The target is UPF0125 protein FPL11_09095, from Gammaproteobacteria.

Target sequence (residues written without a prefix): MAADHRHGPDDWIDVEVAYARPDRQWLIALRVQAGTTARAAVEQSGLLDDIPELDIDAAGVGIFAEPVSAETPLAPGDRVEVYRPLQIDPKAQRRHRARAQRQAQKR

Starting antibody Fv (heavy chain H: and light chain L:, each numbered sequentially): VH: QVQLVQSGAEVKKPGASVKVSCKASGYTFTSYAIHWVRQAPGQGLEWMGRIDTIGGGAKYAPRLQDRVTMTRDTSTSTVYMELSSLRSEDTAVYYCARHLFSGLAYWGQGTTVTVSS VL: DVVMTQSPLSLPVTLGQPASISCKSSQSLVLFNVFIFLNWFQQRPGQSPRRLIYWLSKRDSGVPDRFSGSGSGTDFTLKISRVEAEDVGVYYCMQSQGALLTFGQGTRLEIK

Modelled complex:
């Protein structure tokens, strides 16, 4: 085991951030400083500019199809996958529709 | 210009070990992982593993993990693949590659390893 | 391990005609219902392999548009719409869904 892997923050690594919806896919190559977390790479990728409602903590992330903590430091060549958030549960869906019906009935 | 230049051909006896080098140039060595892929004569490609060039950790194909070791030397921008307990079935061309499925893919020229009794 | 199985293993084609190569995976390569990390490589005689297609259908830089990739689930196809003499070689699919990569056994394309 090499003990000299402690490089300064000015080492840069090449990683990818992937996200997909049925209508669009993002595969964003970027360079980040060594020690950058999965969360930080997603933030630096510009993905959240396109999808400002995406909540990384609610969605979760993976590296090569394995779920990891968003605080996981990346290695060169890692592919970070942002999961899609779960759909609104049926109770939340019914509450939203009930509110919309009440709003429409107030004439 | 990105280049991966591998060490020369090797002839080995069964039971020996071989260590193939891959020297990178034209880019920042620690920014990219390096993969090793081999190809026996007349056969297909077999992924052997990859090495993290910053941390030095490696991920190996399960079929080879008992016999393969990948290392790197950041001062010379070189990765190494060592395969031990050689058998005739290990006769192959060994390639290093930067990226296989993403980014800009670059391959070394290949290193022929012949294992003969 | 995810096993990738190609067919045919040998594919003689008349110059100018289409070619189609099948690749099947032992498990689904669909991640999150939309990600399919499947790749195709070409190896011309005496050369190192060259990536043609990644992420199922995206062509690498410099790859002619006569090459196309498609598929879903466990069944994938590489098509060459009009085979040219320079297309002679062996074609490999490779899955990159997880950290452990696996290639198909290869399909040798020859001009009859």
């Amino acid at each position: 085991m090499a003990a000299d892997h402690r490089h300064g923050p000015d080492d840069w690594i090449d990683v990818e951030v992937a996200y997909a919806r049925p209508d669009r896919q993002w595969l964003i190559a970027l360079r980040v400083q060594a020690g950058t977390t999965a969360r930080a790479a997603v933030e630096q990728s510009g993905l959240l500019d396109d999808i400002p409602e995406l909540d990384i903590d609610a969605a979760g992330v993976g590296i090569f199809a394995e779920p990891v903590s968003a605080e996981t430091p990346l290695a060169p060549g890692d592919r970070v996958e942002v999961y899609r958030p779960l759909q609104i549960d049926p109770k939340a869906q019914r509450r939203h529709r009930a509110r919309a019906q009440r709003q429409a009935q107030k004439r | 210009q990105v280049q991966l230049v591998q060490s020369g051909a090797e002839v080995k006896k069964p039971g020996a070990s071989v260590k193939v080098s891959c020297k990178a140039s034209g880019y920042t060595f620690t920014s990219y992982a390096i993969h090793w892929v081999r190809q026996a004569p007349g056969q297909g490609l077999e992924w052997m593993g990859r090495i993290d060039t910053i941390g030095g950790g490696a991920k190996y194909a399960p079929r080879l993990q008992d016999r393969v070791t990948m290392t790197r030397d950041t001062s010379t921008s070189t990765v190494y693949m060592e395969l031990s307990s050689l058998r005739s079935e290990d006769t192959a061309v060994y390639y290093c590659a930067r990226h296989l499925f993403s980014g800009l893919a670059y391959w070394g020229q290949g290193t022929t390893v012949t294992v003969s009794s | 391990d995810v096993v990738m199985t190609q067919s045919p293993l040998s594919l003689p084609v008349t110059l100018g005609q289409p070619a189609s190569i099948s690749c099947k995976s032992s498990q689904s390569l669909v991640l999150f219902n939309v990600f399919i990390f499947l790749n195709w490589f070409q190896q011309r005689p005496g050369q190192s392999p060259r990536r043609l297609i990644y992420w199922l259908s995206k062509r690498d830089s410099g790859v002619p548009d006569r090459f196309s990739g498609s598929g879903s689930g466990t069944d994938f196809t590489l098509k060459i719409s009009r085979v040219e003499a320079e297309d002679v070689g062996v074609y490999y699919c490779m899955q990159s869904q997880g950290a452990l990569l696996t290639f198909g056994q290869g399909t040798r394309l020859e001009i009859k």

All structures and outcomes below are computed predictions, plausible but untested by experiment.

## Mutant 1: three light-chain sites

What do L:F37M, L:Y54R and L:G98Q do together?

Predicted binding is essentially unchanged, so the starting design stays. Methionine at L:37 lies against R79 as phenylalanine did, and L:Q98 only grazes F64 and R79. Framework position L:54 loses its packing on L27, while H:H99 gains a hydrogen bond to the G77 backbone. Gains and losses may cancel.

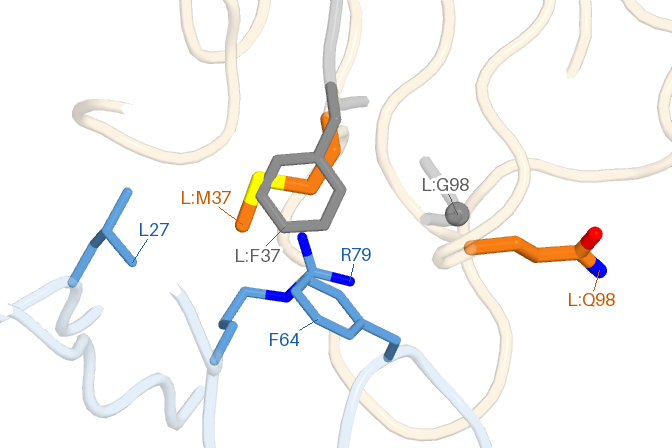
L:F37M and L:G98Q near L27, F64 and R79, with old side chains gray, new ones orange and target residues blue. These views use one predicted model apiece and draw its polar contacts as dashes; some don't hold up in repeat predictions, and the text doesn't count them.

## Mutant 2: across the heavy-chain loops

How does the binder respond to H:S31K, H:G55D and H:S102W?

The set is predicted to diminish binding sharply, and no reliable bound arrangement emerges. H:S31 had hydrogen-bonded to R31 and the backbones of W12 and D14, H:S102 had rested against E16, and H:G55 had no lasting contact. Large side chains may not fit where the serines sat, though no substitution can be blamed individually.

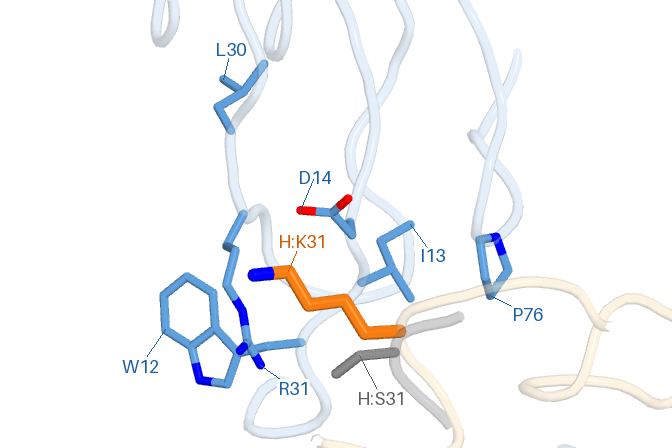
H:S31K laid onto the earlier design's pose, beside W12, D14 and R31.

## Mutant 3: CDR-H2, CDR-L1 and CDR-L3

What follows from H:I54G, L:F32L and L:Q97V?

The modelled interaction gets stronger, and all three are carried forward. Where L:F32 packed only on Y83, leucine also reaches A18, Y19 and E81, perhaps because its branched shape settles better against these strands. Glycine at H:54 gives up contact with I13 and P76, while L:V97 keeps the backbone hydrogen bond to R79. The credit belongs to the set.

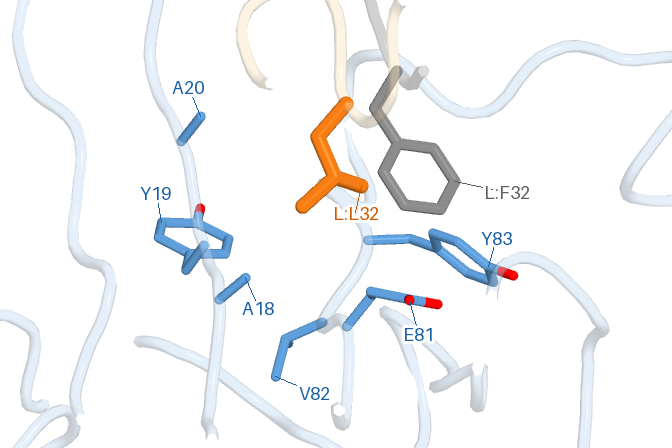
L:F32L among A18, Y19, E81 and Y83.

## Mutant 4: histidine in CDR-H3

Does H:H99L help or hurt?

It is expected to hurt relative to mutant 3, the best design so far. Histidine packed on the target loop at G77 and hydrogen-bonded to its backbone. Leucine has no polar side-chain atom for that bond and scarcely reaches G77. The binder shifts and H:S102 loses its hydrogen bond to R79, suggesting that histidine helps position CDR-H3.

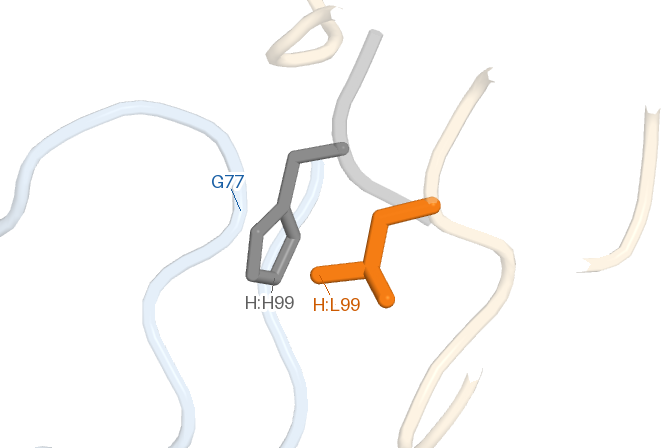
H:H99L next to G77.

## Mutant 5: CDR-H1, CDR-H2 and CDR-L3

What happens with H:S31L, H:T53L and L:A99W?

The combination is computed to be highly unfavorable, and the binder cannot be placed with confidence. Previously H:S31 bonded to the backbones of W12 and D14, H:T53 brushed target H7, and L:A99 sat against F64. As in mutant 2, enlarging H:S31 may crowd the target strand, but the other substitutions could matter as much.

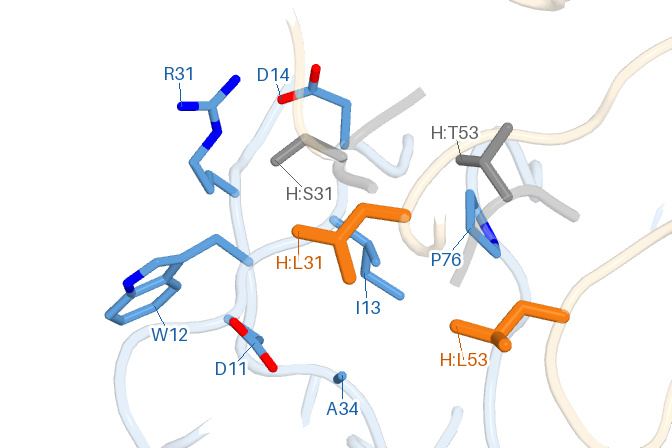
H:S31L and H:T53L near W12, I13, D14 and P76.

## Mutant 6: CDR-H2 and CDR-L1

How do H:D52I, H:G54K and L:F37R fare?

They are predicted to destabilize the complex severely. The binder docks differently: position H:52 leaves A75 and P76 for D14, V15 and E16, and H:K54 meets A29 and L30. L:F37 had packed on L27 and R79, whereas arginine puts a positive charge near R79. That repulsion plausibly contributes.

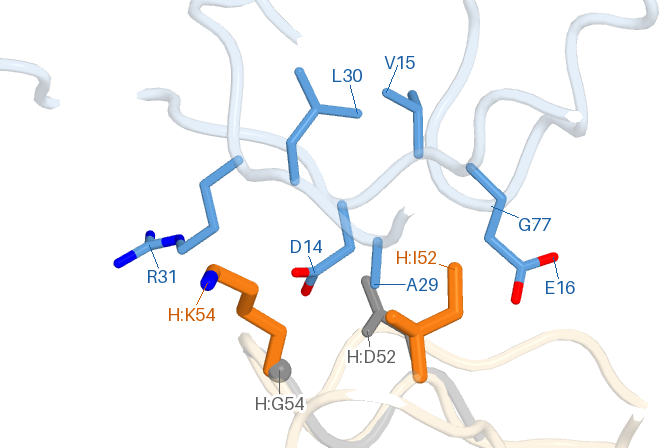
H:D52I and H:G54K near D14, E16, A29 and L30, with the old binder laid onto the new pose.

## Mutant 7: tryptophan in CDR-L1

What does L:F35W do alone?

The modelled interaction gets much weaker. Phenylalanine lay across A18, Y19, A20, Q25 and L27, but tryptophan retains only A18. Hydrogen bonds from H:S31 to D14 and from H:S102 to E16 and R79 also disappear. The larger ring seems to fit this patch poorly enough to disturb the heavy chain too.

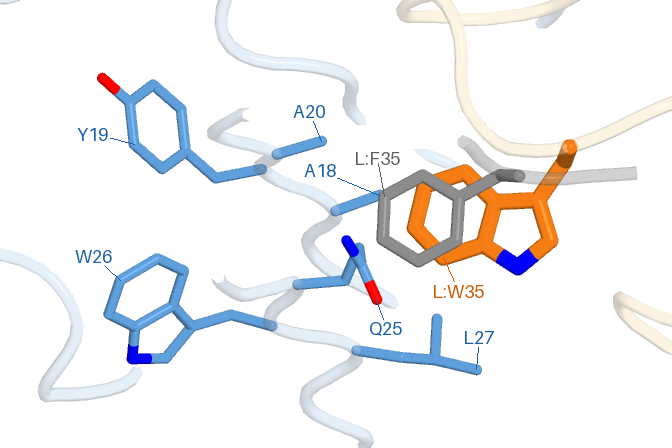
L:F35W beside A18, Y19, A20, Q25 and L27.

## Mutant 8: the first loop of each chain

What comes of H:Y32W, L:L31T and L:F37M?

Together they are expected to hurt badly, leaving no dependable model of the complex. H:Y32 had packed on D14, L:L31 on A65 and E81, and L:F37 on L27 and R79. L:F37M was tolerated in mutant 1, which hints at the other two, although the background there was different.

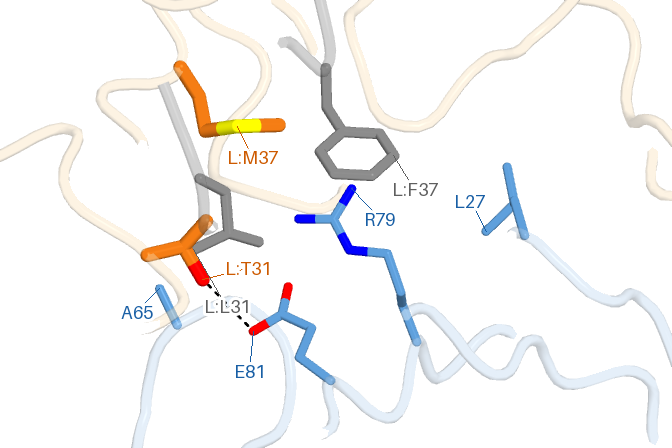
L:L31T and L:F37M with L27, A65, R79 and E81.

## Mutant 9: serine in CDR-L1

How does L:L31S affect the complex?

It is predicted to diminish binding. Leucine spanned A65 in a target loop and E81 in a strand, while the short, polar serine only skims E81. Other contacts hold, so lost nonpolar packing is the likely cause.

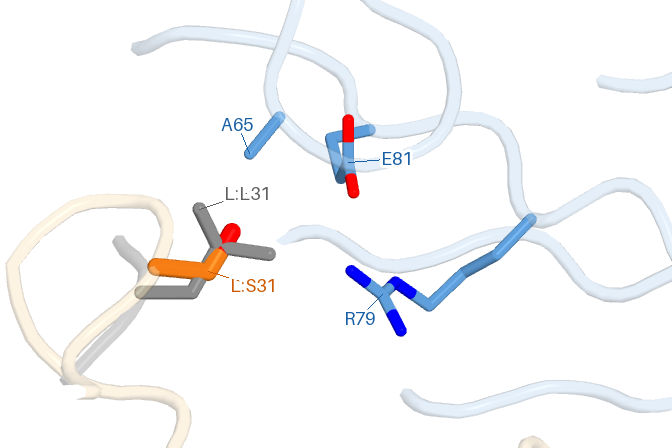
L:L31S near A65, R79 and E81.

## Mutant 10: glutamine in CDR-L3

What does L:G98Q, part of mutant 1, do by itself?

It is computed to be favorable and joins the best design so far. Glycine made glancing contact with F64 and R79, and glutamine merely brushes F64. Elsewhere, H:A33 comes to rest on P76. The local contacts do not explain the gain.

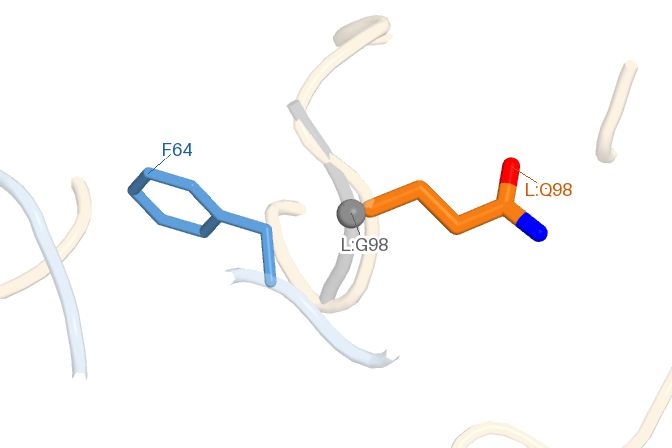
L:G98Q beside F64.

## Mutant 11: changes of charge

What is the effect of H:R50H, L:F37D and L:S96E?

The modelled interaction becomes far weaker than in mutant 10. L:D37 forms a salt bridge with R79 but abandons L27, and L:E96 adds packing on F64 while keeping its backbone bond to R79. Position H:50 loses faint contact with P76 and D78, and the bonds from H:H99 to G77 and H:S102 to E16 vanish. The salt bridge apparently cannot repay these losses and the cost of stripping water from new charges.

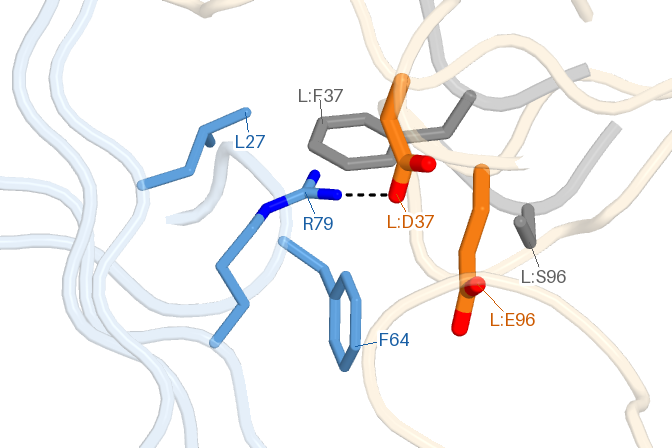
L:S96E and L:F37D with L27, F64 and R79.

## Mutant 12: lysine in CDR-L1

Which way does L:L31K move the design?

It is predicted to destabilize the complex greatly, and no trustworthy docking remains. Lysine might seem a natural partner for E81, but leucine packed against both E81 and A65. Taken with L:L31S, this suggests that the site needs nonpolar bulk more than a complementary charge.

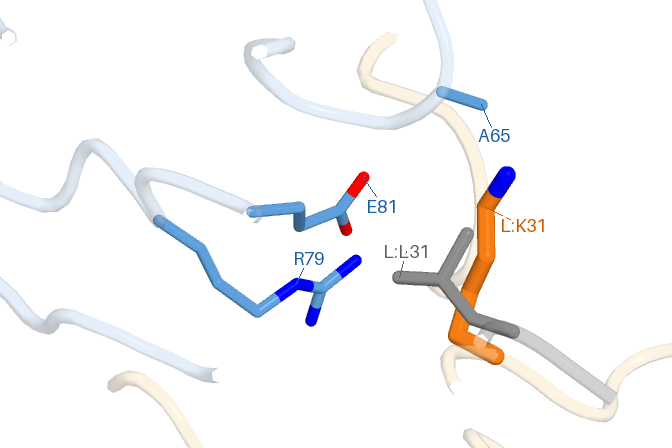
L:L31K near A65, R79 and E81.

## Mutant 13: three loops across both chains

How do H:G54I, L:V34Y and L:V97Q work out?

They are predicted to boost binding, and all are kept. H:I54 and L:Q97 restore starting residues. Where glycine had no lasting contact, isoleucine covers D11, I13 and A34, and glutamine adds packing on A65 to the backbone bond with R79. L:Y34 rests on Q25 as valine did, and H:H99 gains F64. Broader packing probably helps, though each substitution's share is unknown.

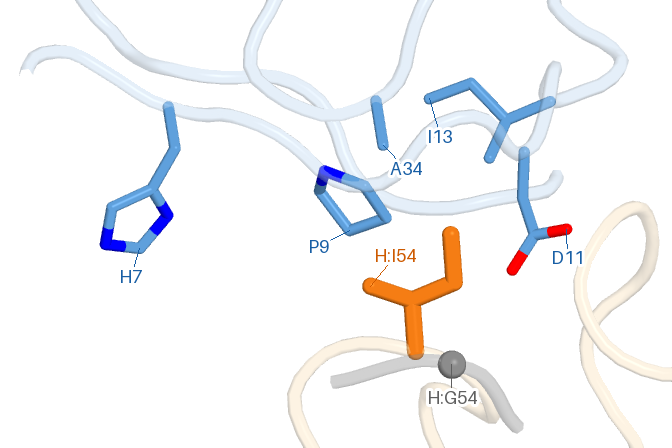
H:G54I among D11, I13 and A34.

## Mutant 14: CDR-L1 and CDR-L3

What results from L:Y34F, L:F37T and L:Q97D?

Against mutant 13, the set is computed to be strongly unfavorable. The binder shifts, with L:F34 meeting A20 and R84 instead of Q25. L:T37 keeps L27 and hydrogen-bonds to R79, but L:D97 loses A65, and L:L31 comes away from A65 and E81. Losing that leucine's packing may be costly, as mutant 9 suggested.

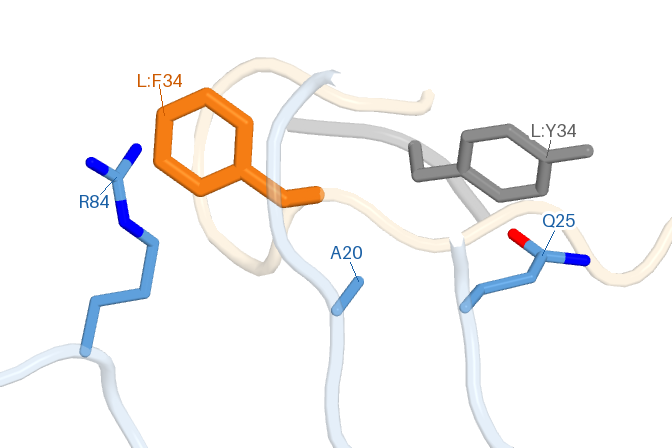
L:Y34F with A20, Q25 and R84.

## Mutant 15: CDR-H1 and CDR-L1

Do H:Y32M, L:L32I and L:Y34Q help or hurt?

They are expected to hurt considerably. In a shifted complex, L:Q34 leaves Q25 to hydrogen-bond with the backbones of A20, V82 and R84, and H:M32 adds a backbone bond to D14. However, L:I32 keeps only Y83, losing A18 and E81, and H:S31 loses its bond to W12. The new hydrogen bonds seem not to compensate for the displaced contacts.

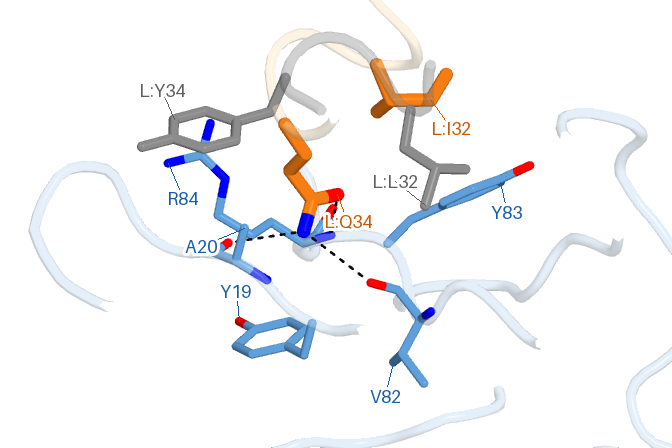
L:Y34Q and L:L32I near A20, V82, Y83 and R84, with the old binder laid onto the new pose.

## Mutant 16: tyrosine in CDR-L1

What difference does L:F35Y make?

The modelled interaction gets weaker. Tyrosine holds A18, Y19 and A20 but loses Q25, W26 and L27. Its hydroxyl may be hard to accommodate on this largely nonpolar patch. With tryptophan faring worse still in its own comparison, the site appears matched to phenylalanine's size and lack of polarity.

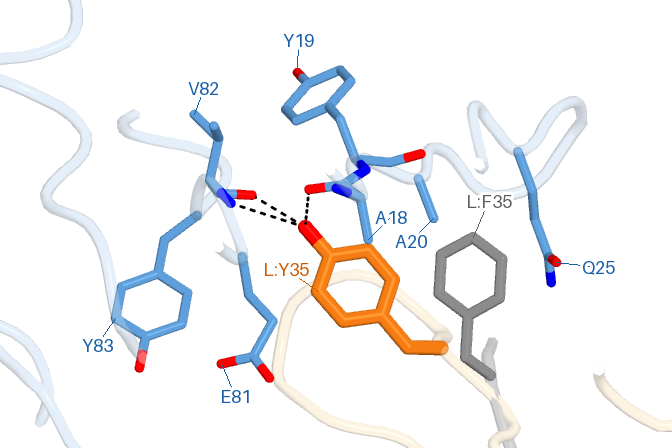
L:F35Y beside A18, Y19, A20 and Q25.

## What the predictions favor

Mutant 13 is the best design overall, predicted to bind far better than the start. Its net substitutions are L:F32L, L:V34Y and L:G98Q.

Final sequence: VH: QVQLVQSGAEVKKPGASVKVSCKASGYTFTSYAIHWVRQAPGQGLEWMGRIDTIGGGAKYAPRLQDRVTMTRDTSTSTVYMELSSLRSEDTAVYYCARHLFSGLAYWGQGTTVTVSS VL: DVVMTQSPLSLPVTLGQPASISCKSSQSLVLLNYFIFLNWFQQRPGQSPRRLIYWLSKRDSGVPDRFSGSGSGTDFTLKISRVEAEDVGVYYCMQSQQALLTFGQGTRLEIK

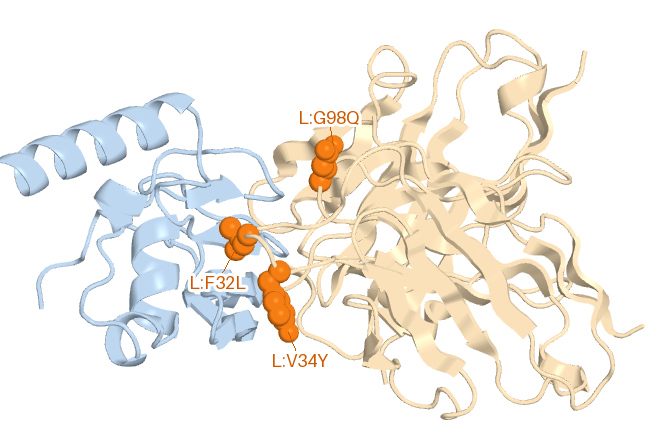
The whole final complex, with the target pale blue, the binder pale orange and side chains that differ from the start as orange spheres.

The predictions favor a hydrophobic CDR-L1 shaped to the target's strands. Single substitutions give the clearest support to phenylalanine at L:35, spanning A18 to A20 and Q25 to L27, and leucine at L:31, against A65 and E81. Combined substitutions point less firmly to leucine at L:32 and a nonpolar residue at L:37, over L27 and R79. In CDR-L3, L:S96 and L:Q97 hold R79 through backbone hydrogen bonds, and glutamine is preferred to glycine at L:98.

On the heavy chain, the predictions favor histidine at H:99 for its bond to the G77 backbone. More tentatively, they favor small hydrogen-bonding serines at H:31 and H:102, and isoleucine at H:54 against I13.

They disfavor larger or more polar rings at L:35 and polar or charged residues at L:31. Every combination with bulk at H:31 or a charge at L:37 also fared poorly. On this target, a new salt bridge or hydrogen bond is not expected to pay when established packing is lost along with it.